# Reading a minibinder's interface with a thioredoxin-like fold

The target is a thioredoxin-like fold domain-containing protein from an unclassified Sulfurimonas.

Target sequence: MINIDNIANEAKKQNKQLLIFFHMTRCGSCKKMIKNSIENLEIRKQISKDFIYIDMNINNDDSVVYKNFKGTIHNFARSFDIHLYPSTIFIGLDNEVKYHLVGYRDKEVFSTIIEYVSTKSYKTMDLELFINEKEFKN

Starting binder: GITLRELLEKLLEQAKKDYEKFKDKDKKKGKAAKRAVERFEKLLKNFDKTSPTDLLARAYEIMIHGKFKGFMNLVKLLKEKTIEMYNEAEAKEN

In silico complex, binder last:
Amino acid sequence: MINIDNIANEAKKQNKQLLIFFHMTRCGSCKKMIKNSIENLEIRKQISKDFIYIDMNINNDDSVVYKNFKGTIHNFARSFDIHLYPSTIFIGLDNEVKYHLVGYRDKEVFSTIIEYVSTKSYKTMDLELFINEKEFKN
Amino acid sequence: GITLRELLEKLLEQAKKDYEKFKDKDKKKGKAAKRAVERFEKLLKNFDKTSPTDLLARAYEIMIHGKFKGFMNLVKLLKEKTIEMYNEAEAKEN
């Protein structure tokens, strides 16, 4: 049983948000994102600095608890309206969803999204503005 | 069947209708719809440079972020079609 509420509480003590990566077997885009982005050494360092990483293969039979939700990993993904894989959910220090990413991203784009969430920029701007301001300042 | 370009165009038109519906009635929904319009326009601009799988994933993401409420039945149908086409494109690409 994976208790997200407990993980989030422990993550909060470390001032870390959560990164939940949903994927499935027999999914080429999942394998591509794992190989090119998730397992990239610089991305792994970036994630570990500010996040607890939670891997959720929907083909696993583990149960999940999150707030009032209790069910399988697959049903947990569907509770966020996740029907395309891979997908990524970012959960903030308040145990609430802060960003929902659908589909494959290469390491450069994924790194920018990770920064968007780790800096908590979602409190003041959307991702497109964040990207534009980052490029404009440089 | 509907082509991928036709699906994206229908999604863009739905986002535009939501913007017109809410721009003077609900500031938050109006802003979300306007952002969705801009994002769908960008996807269509980059149509030839983007894989079908990526186009469909981004379109689905835009619909989730936009929280289109005003045309529930049509949005549900377009969402279901997007999922269906993504699964087909994913299978062909992999």

Every structure and binding outcome here comes from computation, not from experimental measurement.

## The surface around target V102

When E61D/K79R is introduced into the starting binder, our first baseline, predicted binding declines sharply. Binder E61, on helix 3, packs against target V102, hydrogen-bonds to its backbone and forms a salt bridge with target R105. Binder K79, on helix 4, pairs with target D81. Both mutations preserve charge, yet the candidate has no reliable docked position. Reach may matter, since aspartate is one carbon shorter than glutamate.

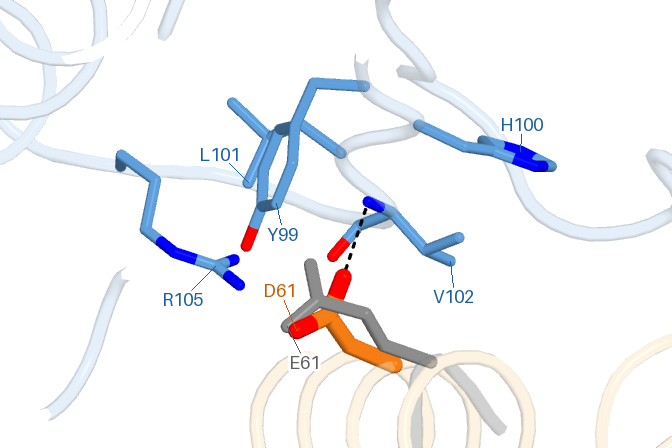
E61D near target V102 and R105, with the old side chain in gray, the new one in orange and target residues in blue. In every panel, a dashed line is a polar contact in that particular model; the text follows the consensus of the predictions, so the two can differ.

Introducing R35D/A57H/H65T greatly lowers the predicted affinity, leaving the binding geometry uncertain. In the baseline, R35 on helix 2 pairs with target D126, A57 rests on target V102, and H65 packs on target Y99 and hydrogen-bonds to the backbone of target H100. Aspartate could repel D126, histidine could crowd V102, and threonine may fall short of H100.

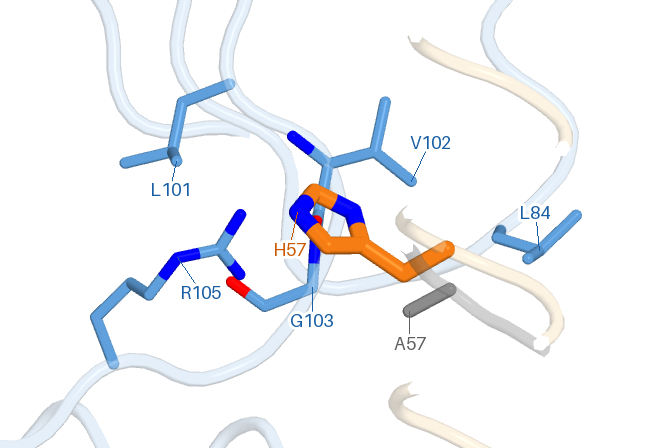
A57H near target V102 and R105, with the variant laid onto the baseline's pose.

Predicted binding by the A57L/I83T candidate trails the baseline badly, and no convincing complex emerges. Leucine adds bulk where alanine already touches target V102. On helix 4, threonine shrinks and polarizes the side chain that packs against target H83 and L84. Overfilling one contact or underfilling the other could explain the loss.

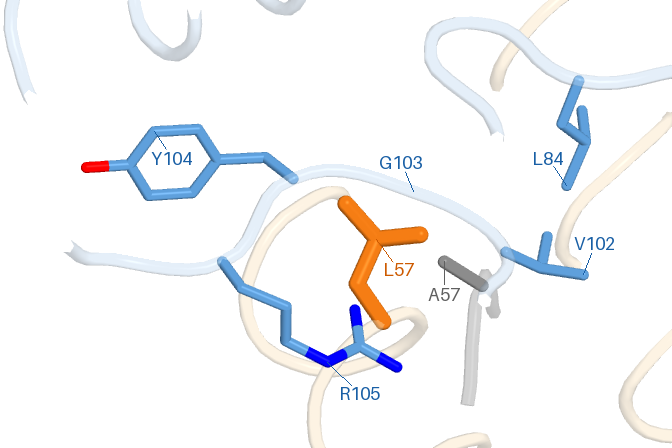
A57L beside target L84, V102 and R105.

Looking at A57D/Y86E/N94M, the computed verdict is strongly unfavorable, with no settled binding mode. Binder Y86 normally lies against target L84 and hydrogen-bonds to the backbone of target Y85, while the terminal N94 touches target G28. The two new acids take over contacts with hydrophobic V102 and L84, where shedding water would probably be costly.

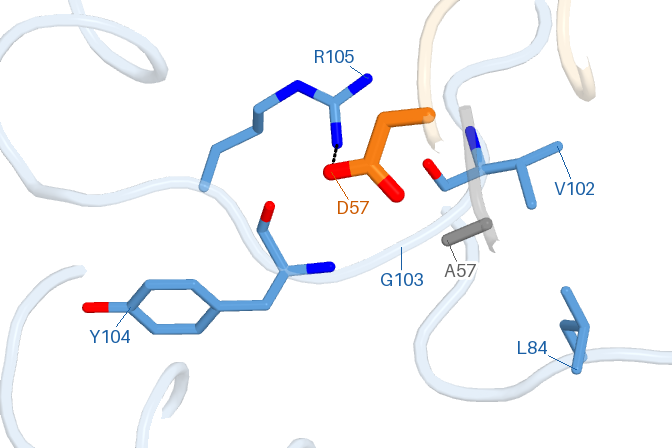
A57D beside target L84, V102 and R105.

## The target's aspartates, D81 and D126

If R35Y/Y60L/H65W is introduced, binding is predicted to weaken drastically, and the binder cannot be placed with confidence. Binder Y60 does two jobs, packing against target L84 and V102 while hydrogen-bonding to both the side chain and backbone of target D81. Leucine offers only packing. Meanwhile, tyrosine at 35 gives up the charge pair with target D126, and tryptophan at 65 needs extra room by target Y99.

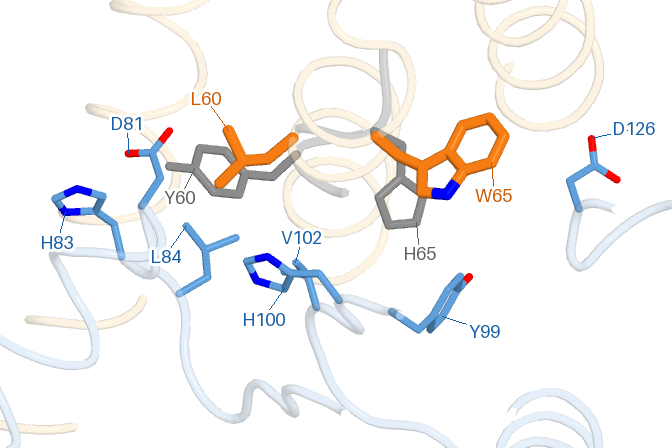
H65W and Y60L near target D81, L84, Y99 and H100, overlaid on the baseline's pose.

With Y60F/E61N/K79M, the modelled hold on the target loosens greatly, and no dependable pose remains. Each mutation keeps a roughly similar size but removes a hydroxyl or a charge. Positions 60 and 79 lose the groups that bond to target D81, and position 61 loses its charge opposite target R105. Shape alone seems insufficient, though the three effects cannot be separated.

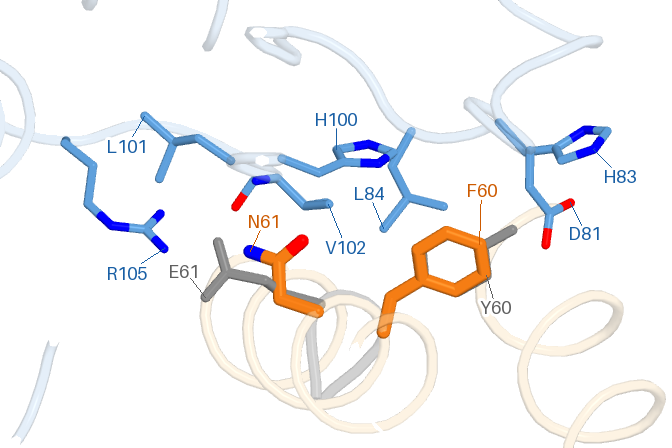
Y60F and E61N near target D81, V102 and R105, overlaid on the baseline's pose.

When R35A/A57I is introduced, predicted binding falls steeply and the docking becomes uncertain. Alanine at 35 cannot form arginine's salt bridge with target D126. Isoleucine suits target V102 chemically, but its branched side chain may not fit the space that A57 occupies.

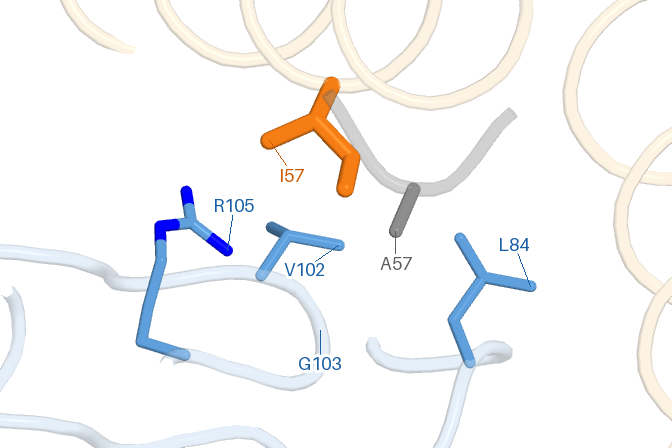
A57I next to target L84, V102 and R105.

Introducing R35H/L56E cuts the expected affinity severely, without yielding a credible complex. Histidine is shorter than arginine and mostly neutral, making it a doubtful partner for target D126. Binder L56 only grazes target L84, so glutamate there might hurt by bringing charge near that hydrophobic residue or by disturbing the binder's own packing.

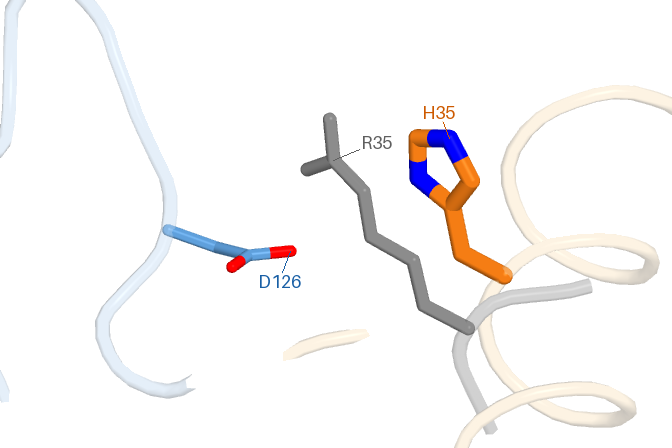
R35H and target D126.

## The target's exposed backbone

Computed binding by the E61V/I64M candidate lags far behind the baseline, with its position unresolved. Valine could still pack on target V102, but its side chain can neither hydrogen-bond to the backbone nor pair with target R105. Methionine also puts a longer, more flexible chain where I64 meets target H100.

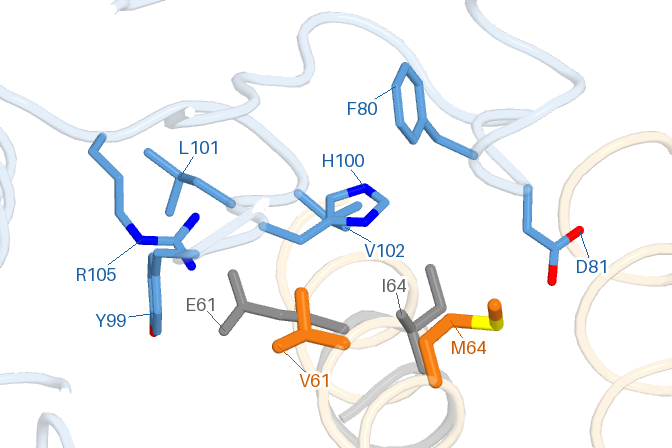
E61V and I64M near target H100, V102 and R105, superimposed on the baseline's pose.

For E61W/Y86I, the predicted verdict is heavily unfavorable, and no clear binding arrangement appears. Tryptophan puts a large neutral ring where glutamate engages target V102 and R105. Isoleucine at 86 might still cover target L84, but has no hydroxyl to offer the backbone of target Y85. Added hydrophobicity apparently does not make up for these polar groups.

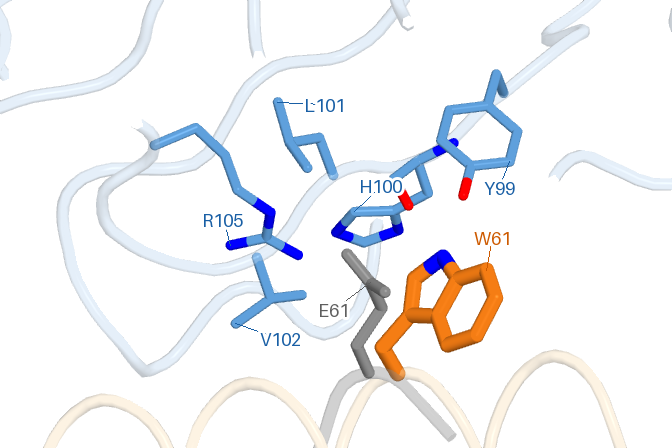
E61W near target V102 and R105, superimposed on the baseline's pose.

If E61K/K79M is introduced, binding is expected to become much weaker, with no trustworthy pose to inspect. Two baseline salt bridges become impossible: position 61 now carries the same charge as target R105, and position 79 has none to offer target D81.

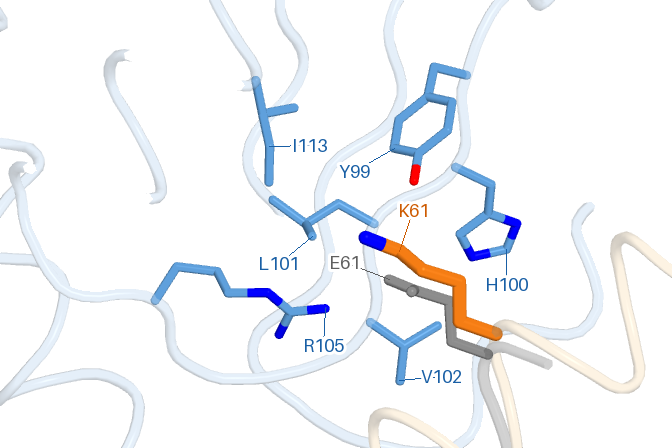
E61K near target Y99, V102 and R105, laid onto the baseline's pose.

With R58V/K79D/E90K, the predicted grip slackens dramatically and the binder's placement is in doubt. Binder R58 packs against target R105 despite their like charges, so valine could relieve some repulsion. However, D79 would face the equally negative target D81. Lysine at 90 also replaces a glutamate that hydrogen-bonds to the backbone of target G28 and S29 and to the serine's side chain, a role an amine is poorly suited to copy.

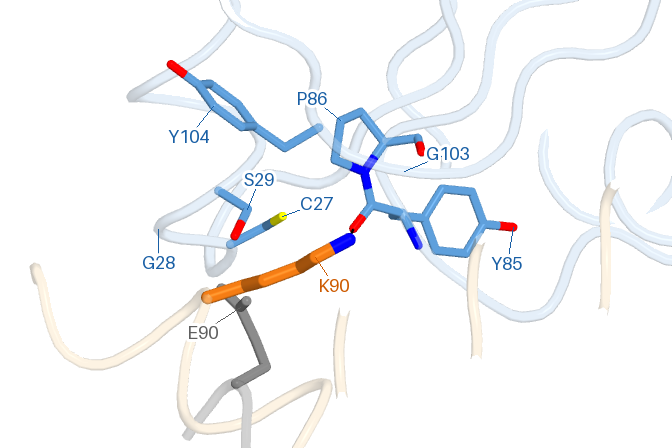
E90K near target C27, G28 and S29.

When E61K/N94Y is introduced, predicted binding declines, though less severely, and the complex can be inspected. K61 still packs on target V102 but trades glutamate's bonds to V102 and R105 for hydrogen bonds to target Y99 and the H100 backbone. Y94 extends the terminal contact from target G28 to S29 and K32.

Elsewhere, binder R39 gains a salt bridge with target D126 and I64 touches target D81. Binder R35 and R58 stop packing on target D126 and R105, respectively, and Y60 loses its bond to the D81 side chain. Lysine at 61 can evidently be accommodated in this pairing, but the new contacts do not seem to repay the losses.

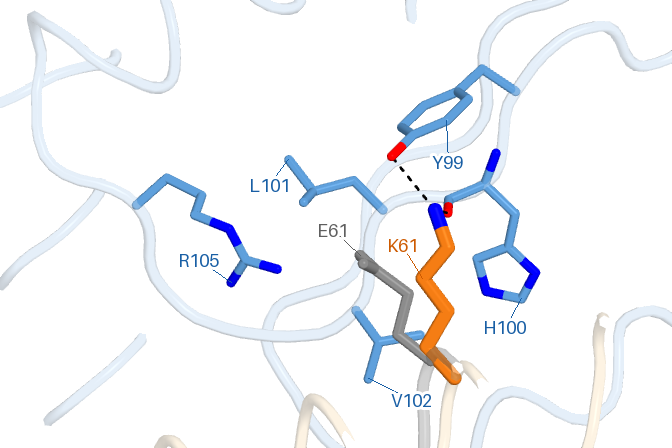
E61K among target Y99, H100, V102 and R105.

## Helix 3 and its surroundings

Introducing I64V/L77D raises the predicted affinity, and this candidate becomes the baseline. V64 packs against target H100 just as isoleucine does, with one carbon fewer. Position 77, on helix 4, has no lasting target contact before or after. Binder K67 gains a salt bridge with target D81, while Y60 loses its bond to that side chain. The smaller valine may let the surfaces settle differently, but L77D could equally contribute through the binder's fold.

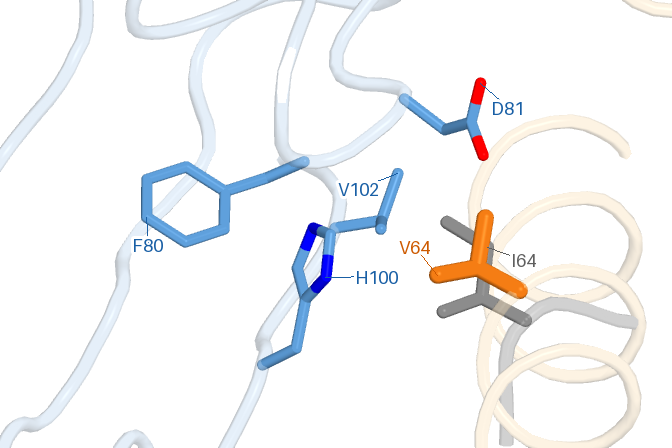
I64V near target F80, D81, H100 and V102.

Predicted binding by the R35T/R58K/Y86R candidate, built on the new baseline, falls far short of it and gives no secure pose. Threonine cannot form the salt bridge with target D126, and lysine keeps a positive charge beside target R105. Arginine at 86 replaces the ring lying on target L84 with a flexible, charged chain, probably a poorer cover for leucine.

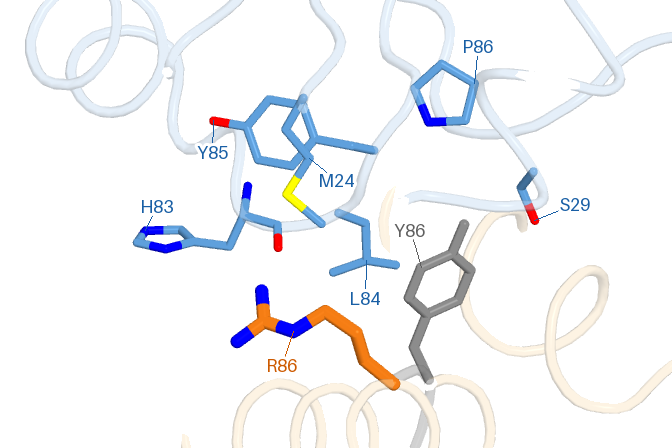
Y86R near target H83, L84 and Y85, laid onto the baseline's pose.

Looking at I2M/P52D/F68A, the computed verdict is favorable, and all three join I64V/L77D in the baseline. None of these positions, in the opening loop and helix 3, touches the target consistently before or after. Even so, binder R35 gains a salt bridge with target E128 and V64 now packs on target D81, while the bridge from binder K67 to D81 disappears. A subtle change in the binder's shape is plausible, but the contacts do not reveal the cause.

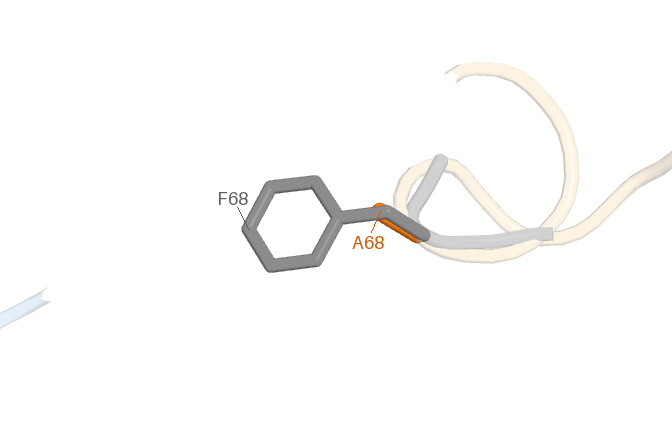
F68A, with no target residue close enough to be drawn.

If A57V/V64Q/Y86V is introduced into this baseline, binding is predicted to drop steeply, with no well-defined complex. Valine enlarges position 57 against target V102, and glutamine puts a longer, polar chain where V64 packs on target D81 and H100. Valine at 86 lacks both the ring that covers target L84 and a hydroxyl for the backbone of target Y85.

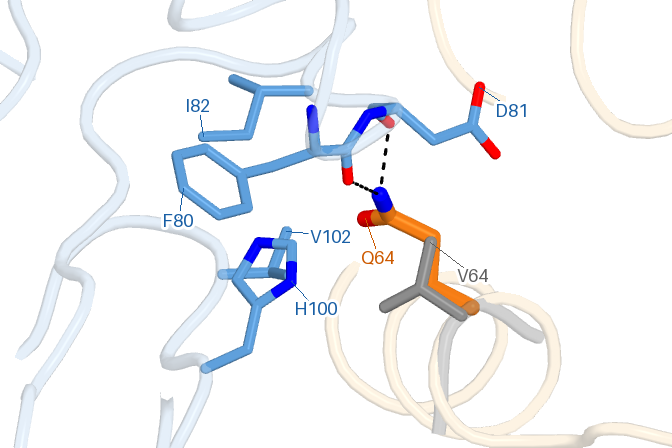
V64Q near target D81, H100 and V102.

## The whole interface

The best design carries I2M/P52D/I64V/L77D/F68A. It is predicted to bind far better than the starting binder, with a confidently modelled interface in which binder Y60 again bonds to the side chain of target D81.

Final sequence: GMTLRELLEKLLEQAKKDYEKFKDKDKKKGKAAKRAVERFEKLLKNFDKTSDTDLLARAYEIMVHGKAKGFMNLVKDLKEKTIEMYNEAEAKEN

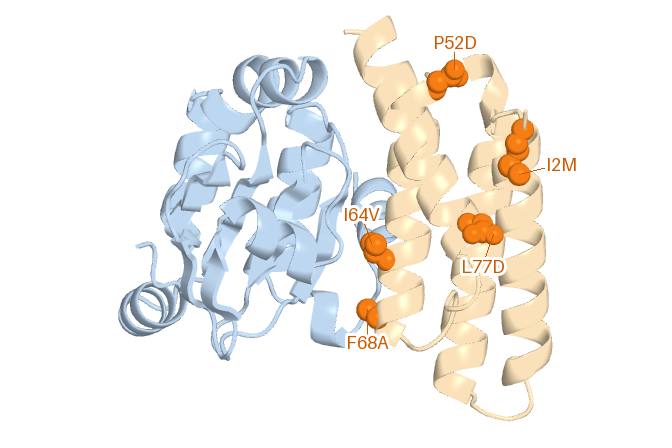
The final complex, with the target in pale blue, the binder in pale orange and side chains that differ from the start as orange spheres.

Every candidate combines mutations, so preferences at single positions remain inferences. The predictions favor a closely fitted center on binder helix 3: a small A57 against target V102, a compact hydrophobic V64 against target H100 and D81, and H65 reaching target Y99 and the H100 backbone. They also favor side chains that both pack and hydrogen-bond. Binder Y60 and Y86 cover target L84 while bonding to target D81 and Y85, with hydrophobic I83 packing alongside on target H83 and L84.

Around that center, the models favor complementary charges with enough reach: binder E61 for target R105 and the V102 backbone, K79 for target D81, and R35 for target D126 and E128. Binder E90, assisted by N94, supplies hydrogen bonds at target G28 and S29.

The predictions argue against enlarging position 57, replacing the two tyrosines, and shortening, neutralizing or reversing these charged side chains. They favor keeping that network intact, with a slight trim at 64 and changes at positions outside direct contact.